User: An alanine on one of the target's strands offers its backbone to a nanobody loop. The target is an OB domain-containing protein from Thermofilum, possibly just one domain of it.

Target: MVEYVVDAFLKVKPEEVSPENILAEGPNYYLAIEWKGVILKARKLCVVGFVGEIRVRGRFTDVLVKSGEPYVTVRIWEERSRILEQTRVAEGAPVKVMGVLRVFRENPYITPVILRKVDSRYLEYFHRRMVEERDSIASYVRKLSGE

Starting nanobody: QVQLVESGGGLVQAGDSLRLSCAASGRTNNRHQMGWFRQALGKEREFVAVINWSGSSTYYTDSVKGRFTISRDNAKNTVYLQMNSLKPEDTAVYYCARPWLLYSELVTGEELYAYWGQGTQVTVSS

Predicted complex (target, then binder):
């Protein structure tokens, strides 16, 4: 099965960001999604969902984001707390997250570059774009392999 | 949850062969490595063998190289350990295990394994 590294923010569902889909390769971690005969590998992720719980810790704040179950952890380190202050997210709010996959003790989380509120209707649009983008990438990869 | 069940252990004589099986059930997939570990009485659990998802790559601890063979049947969600030329020092409880994550390199560290079977006793008498 052909593997392809996506050098962009890959749109994914919160529930796809789970240990079962995490690939450790040397010093790097990837989210590895099988899509129509291709393994899409990504370190930069884009998710949408609703804010569930907000967990304040000593050195960071976790914002749990879900569109179903389970949720994905979006971790904002205290050095980056401006993201939270500027966004003013609350439980139940629909949000878009763009960030980098991190793994600690086999638990994945996203360190956001962007966290912002979106219109709830954006979630359906996002899902459609996600599928279209994966289809386009898989088609491109198959063409490169002569398939 | 993934559940792992070992079978095939028993009491044998030195020089004999045994084949261990590890059946996986629950939320399984065939993308993960699978490993065998063993623990002799009074000792720490040690790595024995590991196989990648396709079966194309394997790795063994030195003391079993050439005698033990790990294999897998992904259609049956089963991993095997063929143990030939058994020695008394092979006496141990044998465990199969699956890592937390997917790995591109074979992994041997016990801490990287999330799911463990209950173990099967192998006893090799002189």
């Amino acid at each position: 099965m052909v593997e392809y590294v996506v050098d962009a923010f890959l749109k994914v569902k919160p529930e796809e960001v789970s240990p079962e889909n995490i690939l450790a390769e040397g010093p790097n971690y990837y989210l590895a999604i099988e899509w129509k005969g291709v393994i899409l590998k990504a370190r930069k992720l884009c998710v949408v969902g609703f804010v569930g719980e907000i967990r304040v810790r000593g050195r960071f704040t976790d914002v749990l984001v879900k569109s179903g179950e389970p949720y994905v952890t979006v971790r904002i380190w205290e050095e980056r707390s401006r993201i939270l202050e500027q966004t003013r997210v609350a439980e139940g709010a629909p949000v878009k997250v763009m960030g980098v996959l991190r793994v600690f003790r086999e638990n994945p989380y996203i360190t956001p570059v962007i966290l912002r509120k979106v219109d709830s209707r954006y979630l359906e649009y996002f899902h459609r774009r996600m599928v279209e983008e994966r289809d386009s990438i898989a088609s491109y990869v198959r063409k490169l392999s002569g398939e | 949850q993934v559940q792992l069940v070992e079978s095939g252990g028993g009491l044998v004589q030195a020089g004999d062969s045994l084949r261990l099986s590890c059946a996986a059930s629950g939320r399984t997939n065939n993308r993960h490595q699978m490993g065998w570990f063993r623990q002799a009485l009074g000792k720490e659990r040690e790595f024995v063998a590991v196989i990648n998802w396709s079966g194309s790559s394997t790795y063994y601890t030195d003391s079993v190289k050439g005698r033990f063979t790990i294999s897998r049947d992904n259609a049956k969600n089963t991993v095997y350990l063929q143990m030939n030329s058994l020695k008394p020092e092979d006496t141990a409880v044998y465990y199969c295990a699956r890592p937390w994550l997917l790995y591109s390199e074979l992994v041997t560290g016990e801490e990287l394994y999330a799911y463990w079977g209950q173990g099967t006793q192998v006893t090799v008498s002189s």

How do they meet?

Advisor: All structures and binding effects here are computed predictions, not experimental findings. Numbering runs sequentially along each chain, not by an antibody scheme.

That alanine is target A24. In the binder's CDR3, L102 forms backbone hydrogen bonds with it and with target I22, while S104 bonds to A24 and Y103 rests against it. Binder W100 and L101 both touch target E106. From CDR1, R31 bonds to the backbone of target A32, and H32 lies against target E20.

User: How does the R31K, Y103N, S104N mutant change affinity for the target?

Advisor: It probably lowers it sharply. R31's backbone bond and the contacts of Y103 and S104 around target A24 give way to an uncertain pose. Two neighboring asparagines may suit this strand poorly, but no swap is isolated.

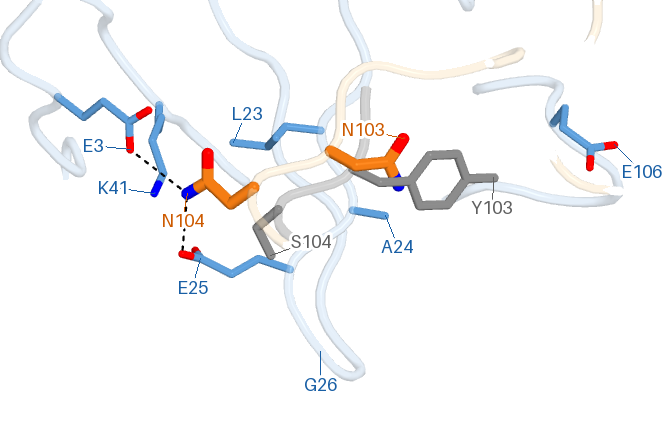
S104N and Y103N near target A24 and E25, with old side chains gray, new ones orange and target residues blue. Dashes in these pictures mark polar contacts in a single prediction; the description keeps to bonds found in a majority of the models.

User: Should I prioritize L101N with Y115H when choosing which binders to make?

Advisor: No, predicted binding falls steeply. L101 nestles among target P19, I22, Y29 and E106, whereas Y115, at the end of CDR3, has no lasting contact. The mutant has no reliable pose, plausibly because polar asparagine fits a largely greasy patch badly.

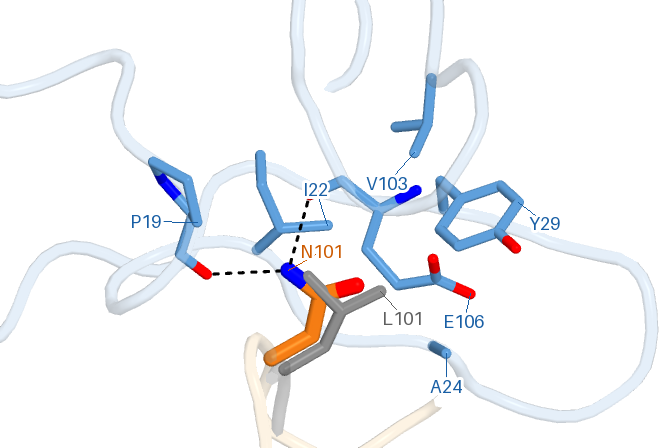
L101N among target P19, I22, Y29 and E106.

User: Does the R31G, S104D, Y115R variant show enhanced affinity over the running best?

Advisor: No, predicted affinity is greatly diminished. S104 lies against target E25, so aspartate could bring two negative charges together, while glycine removes the side chain that reaches target A32. With no dependable pose, both explanations are inferences.

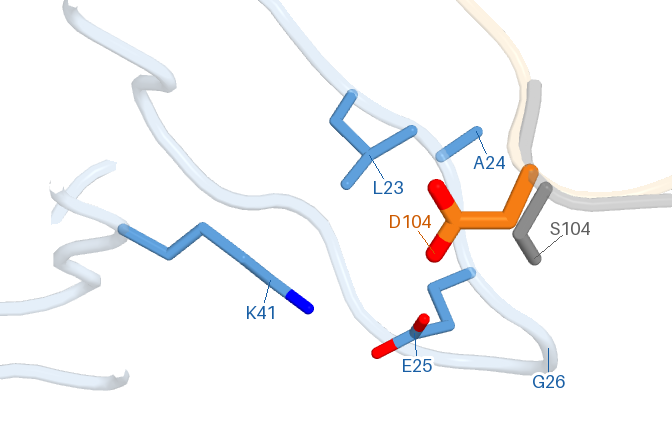
S104D near target A24, E25 and K41, with the variant laid onto the earlier design's pose.

User: Does combining R31S, R98S and Y103K reduce the binder's affinity?

Advisor: Yes, the predicted reduction is large, and the binder's placement becomes unclear. R98, in CDR3, only grazes target E20, but removing it and R31 takes two positive charges from an acidic site. Y103's ring also leaves target A24.

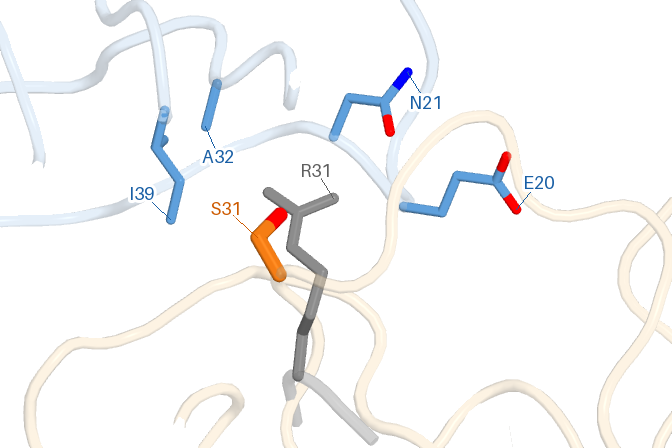
R31S near target N21, A32 and I39.

User: What do L101S, L102W and Y103M together do to affinity?

Advisor: They probably lower it a great deal, and no convincing pose emerges. Serine would cover less of the patch under L101, and tryptophan may be too bulky where L102 meets target N21, I22 and L23. Methionine also replaces the ring over target A24.

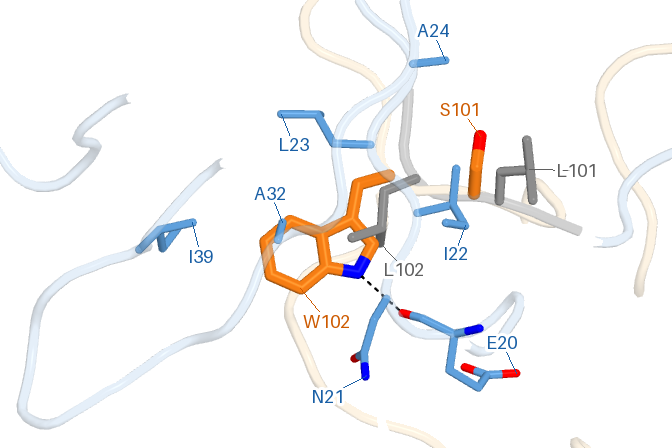
L102W and L101S beside target N21, I22, L23 and A24.

User: Is R31Y, R98N, Y103L a mutant to prioritize?

Advisor: No, expected binding drops heavily. Again the arginines near target A32 and E20 go, along with Y103's ring. Leucine keeps position 103 hydrophobic, yet the combination has no trustworthy pose, so I cannot apportion the loss.

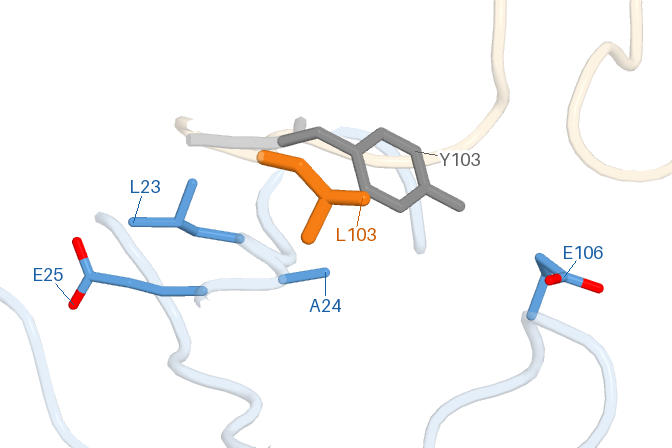
Y103L near target A24 and E106, with the variant laid onto the earlier design's pose.

User: Does R98E with Y103R show enhanced affinity?

Advisor: No, it is predicted to be much weaker, with no settled pose. Glutamate in place of R98 might repel target E20, and arginine replaces the tyrosine resting on target A24. Either could contribute.

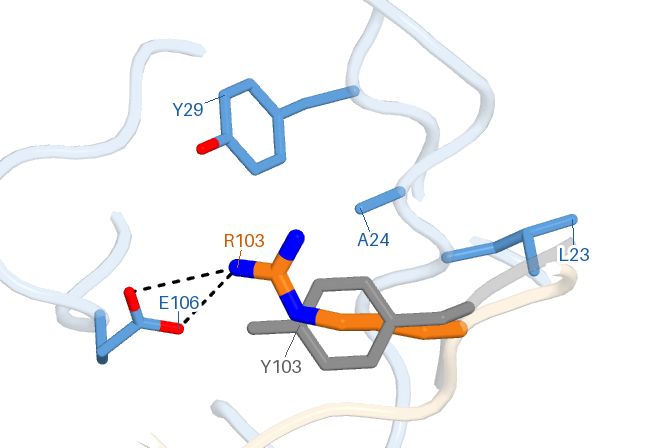
Y103R near target A24, Y29 and E106.

User: Do W100F, L102R and Y103E reduce affinity?

Advisor: Yes, severely in the prediction, which leaves the docking unresolved. The ring against target E106 shrinks, and charges replace the side chains on target L23 and A24. Those nonpolar residues may offer little compensation for burying charge.

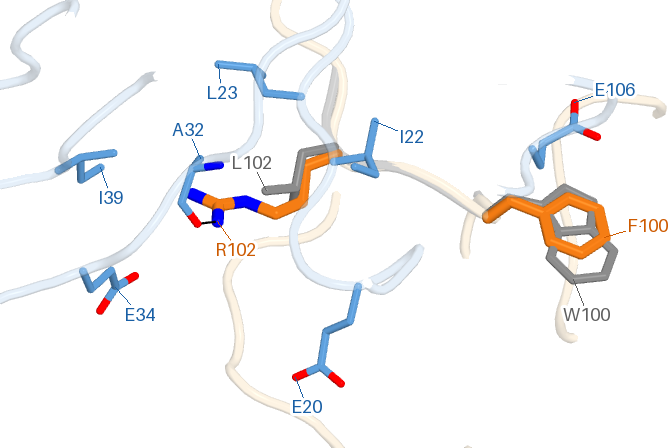
L102R and W100F near target I22, L23 and E106.

User: How does L102N with S104R change affinity?

Advisor: It probably raises it, and this mutant becomes the running best. R104 keeps serine's backbone bond to target A24, adds salt bridges to target E3 and E25, and leans on L23, though the like-charged target K41 is close. N102 retains both backbone partners and touches target L23, but no longer packs against N21 and I22.

Elsewhere, binder Y103 gains a hydrogen bond to target E106, binder E105 gains one to the backbone of target G26, and R31 loses its bond to target A32. The salt bridges are the likeliest benefit, although the swaps come together.

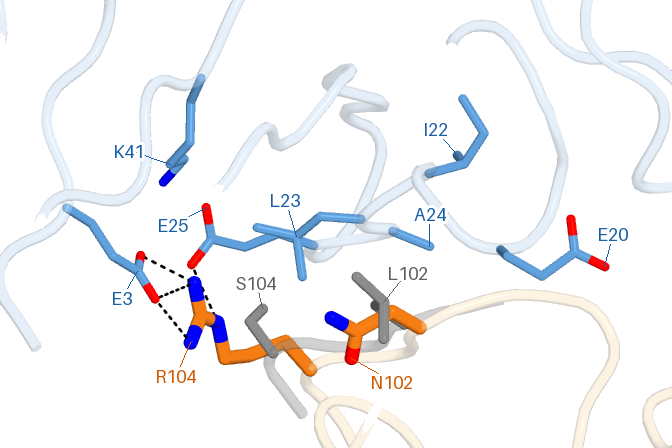
L102N and S104R with target E3, I22, L23, A24, E25 and K41.

User: Should I prioritize adding N29R, Y103R and Y115L?

Advisor: No, modelled binding falls. R103 stays on target A24 and trades tyrosine's hydrogen bond with target E106 for a salt bridge. In CDR1, binder position 29 goes from brushing target E20 to brushing E34, and position 115 still has no stable contact. These contacts do not explain the decline.

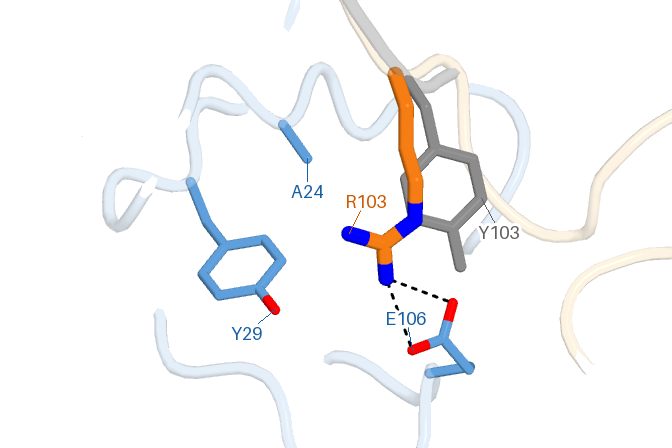
Y103R with target A24, Y29 and E106.

User: Does the L101W, R104N, L112Y variant improve on the running best?

Advisor: No, predicted affinity is far lower and the pose is uncertain. Asparagine cannot make R104's salt bridges, and tryptophan may crowd L101's patch. L112, in CDR3, only skims target E106 beforehand.

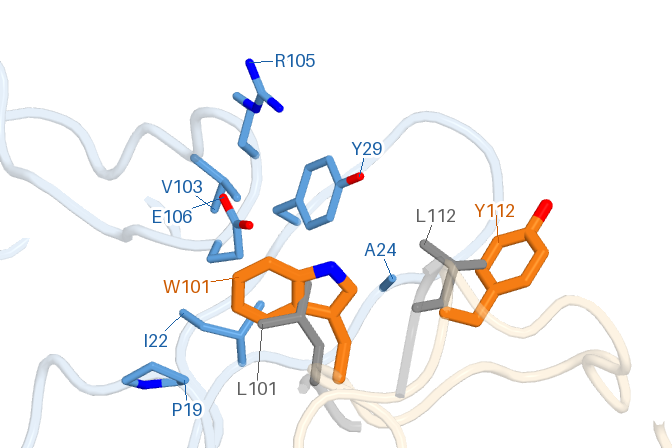
L101W and L112Y near target P19, I22, Y29 and E106.

User: Does R31V with N102S reduce affinity?

Advisor: Yes, it is predicted to. Valine loses R31's faint touch on target I39, while serine keeps the backbone bonds to target I22 and A24 and the contact with L23. So little changes that the cause is unclear.

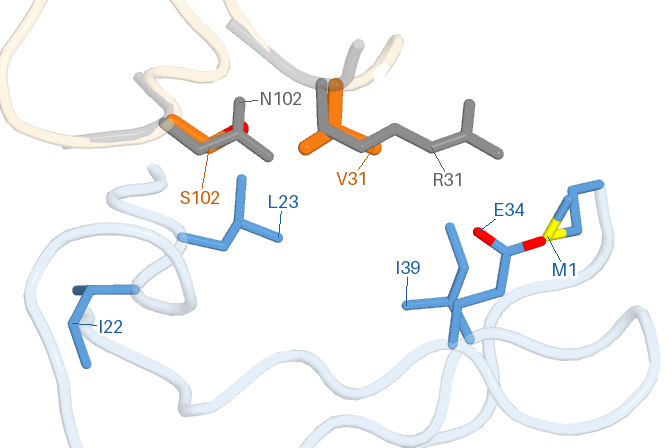
N102S and R31V near target I22, L23 and I39.

User: How do H32T and N102E affect affinity?

Advisor: They probably lower it substantially. Threonine loses H32's contact with target E20. E102 keeps asparagine's backbone bonds and contact with target L23, but adds negative charge to an acidic site. The lost contact, the charge or both may be responsible.

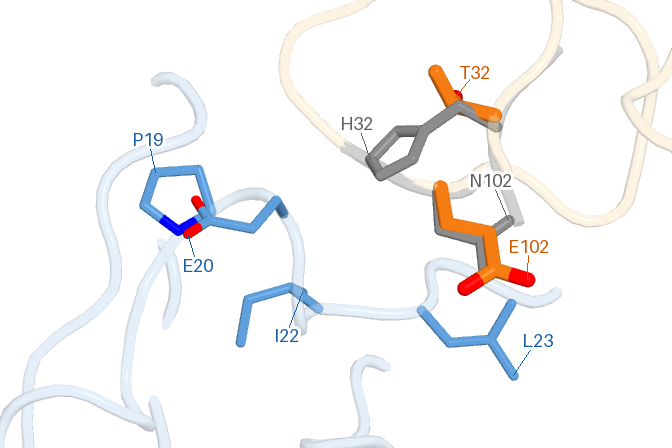
N102E and H32T near target E20, I22 and L23.

User: Should I prioritize W100R with L101I?

Advisor: Yes, predicted binding rises, making this the running best, with N102 and R104 retained. Where tryptophan only lies against target E106, R100 also touches P19 and hydrogen-bonds to N107 and the E106 backbone. I101 keeps all of leucine's partners. Arginine's reach and hydrogen-bond donors seem to suit this loop, though isoleucine may contribute too.

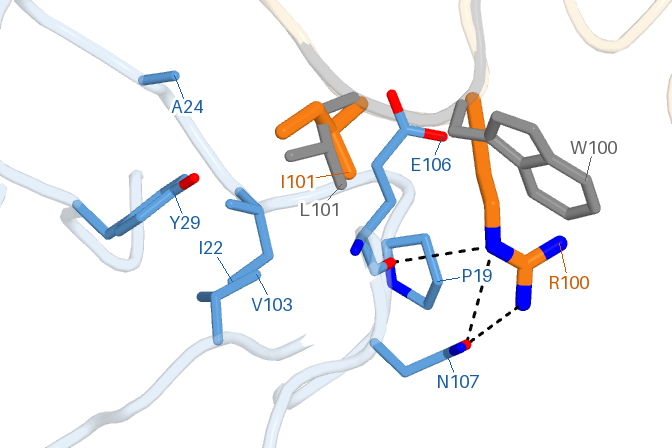
L101I and W100R with target P19, I22, Y29, E106 and N107.

User: Does the I101F, N102P variant show enhanced affinity?

Advisor: No, computed affinity is much diminished. F101 adds target V103 to isoleucine's contacts, and binder E105 now touches target E25. But proline has no backbone NH, and position 102 loses its bond to target I22 and its contact with L23, keeping only the A24 bond. Binder N29 and H32 also let go of target E20, and R100 of target N107. Disrupted strand pairing is a plausible cause, though the larger ring may shift the loop too.

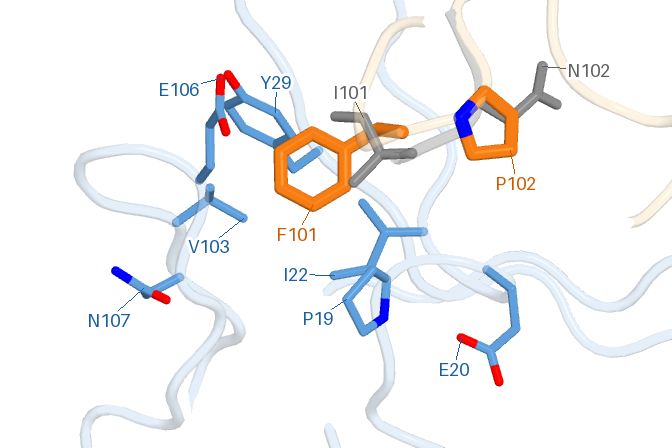
I101F and N102P with target P19, I22, Y29 and V103.

User: Do R100Y and Y103R reduce affinity?

Advisor: No, predicted affinity stays about the same, and the running best stands. Y100 keeps the contacts with target P19, E106 and N107 but loses the E106 backbone bond. R103 stays on target A24 and turns the hydrogen bond with E106 into a salt bridge, while R104 slips off target L23. Gains and losses may cancel, and arginine at 103 appears tolerable in this setting.

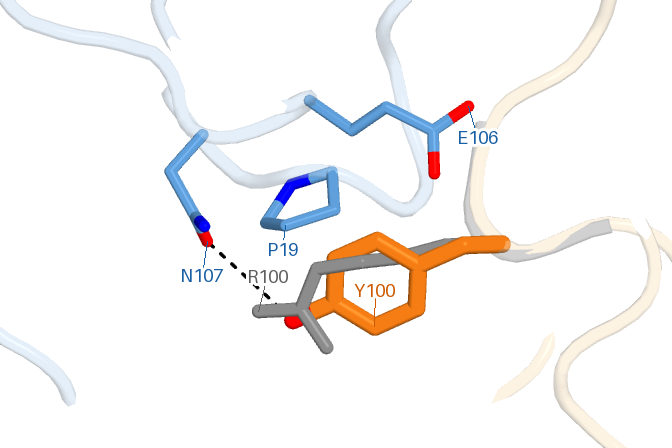
R100Y with target P19, E106 and N107.

User: How do R27V, R31L and N102I change affinity?

Advisor: They probably raise it, so all three are carried forward. I102 keeps the backbone bonds and packs against target N21 and I22 as well as L23, much as the original leucine does. In CDR1, V27 loses a marginal touch on target E20. L31 stays on target I39 but gives up the contact with M1 and the salt bridge with E34 that R31 makes in the preceding running best.

Elsewhere, R100 gains a salt bridge to target E106 and Y115 a hydrogen bond to target E20. R100 loses target N107, I101 loses target Y29, and R104 loses target L23. Better nonpolar packing may explain the gain, but no single swap can take the credit.

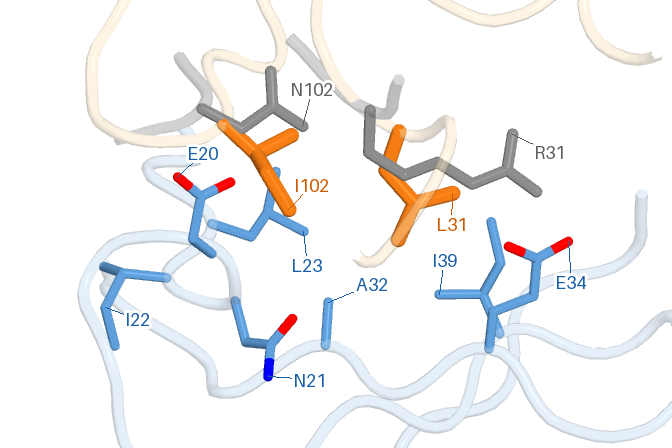
N102I and R31L with target N21, I22, L23, E34 and I39.

User: Which design is best overall?

Advisor: That last mutant, which has a confidently modelled interface and is predicted to bind far better than the start. It carries R27V, R31L, W100R, L101I, L102I and S104R.

Final nanobody: QVQLVESGGGLVQAGDSLRLSCAASGVTNNLHQMGWFRQALGKEREFVAVINWSGSSTYYTDSVKGRFTISRDNAKNTVYLQMNSLKPEDTAVYYCARPRIIYRELVTGEELYAYWGQGTQVTVSS

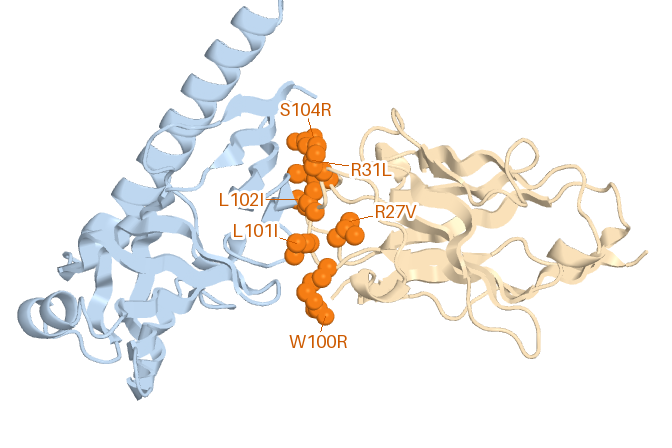
The final complex, with the target pale blue, the binder pale orange and side chains that differ from the start as orange spheres.

User: So what does this target want from a binder?

Advisor: The predictions favor a CDR3 that pairs with the backbone of target I22 and A24 through binder positions 102 and 104. They favor medium-sized aliphatic side chains at 101, against target P19 and I22, and at 102, against target L23, although asparagine is also accommodated at 102.

Around that core, they favor partners for the target's glutamates: R104 for E3 and E25, R100 and Y103 for E106, and N29, H32, R98 and Y115 for E20. Binder L31 and W53, the latter in CDR2, cover target I39.

They disfavor combinations with proline or very large side chains at 102, small polar or aromatic ones at 101, or new acidic residues at 98 and 102 to 104. Since every mutant combines swaps, these single-position preferences remain inferences.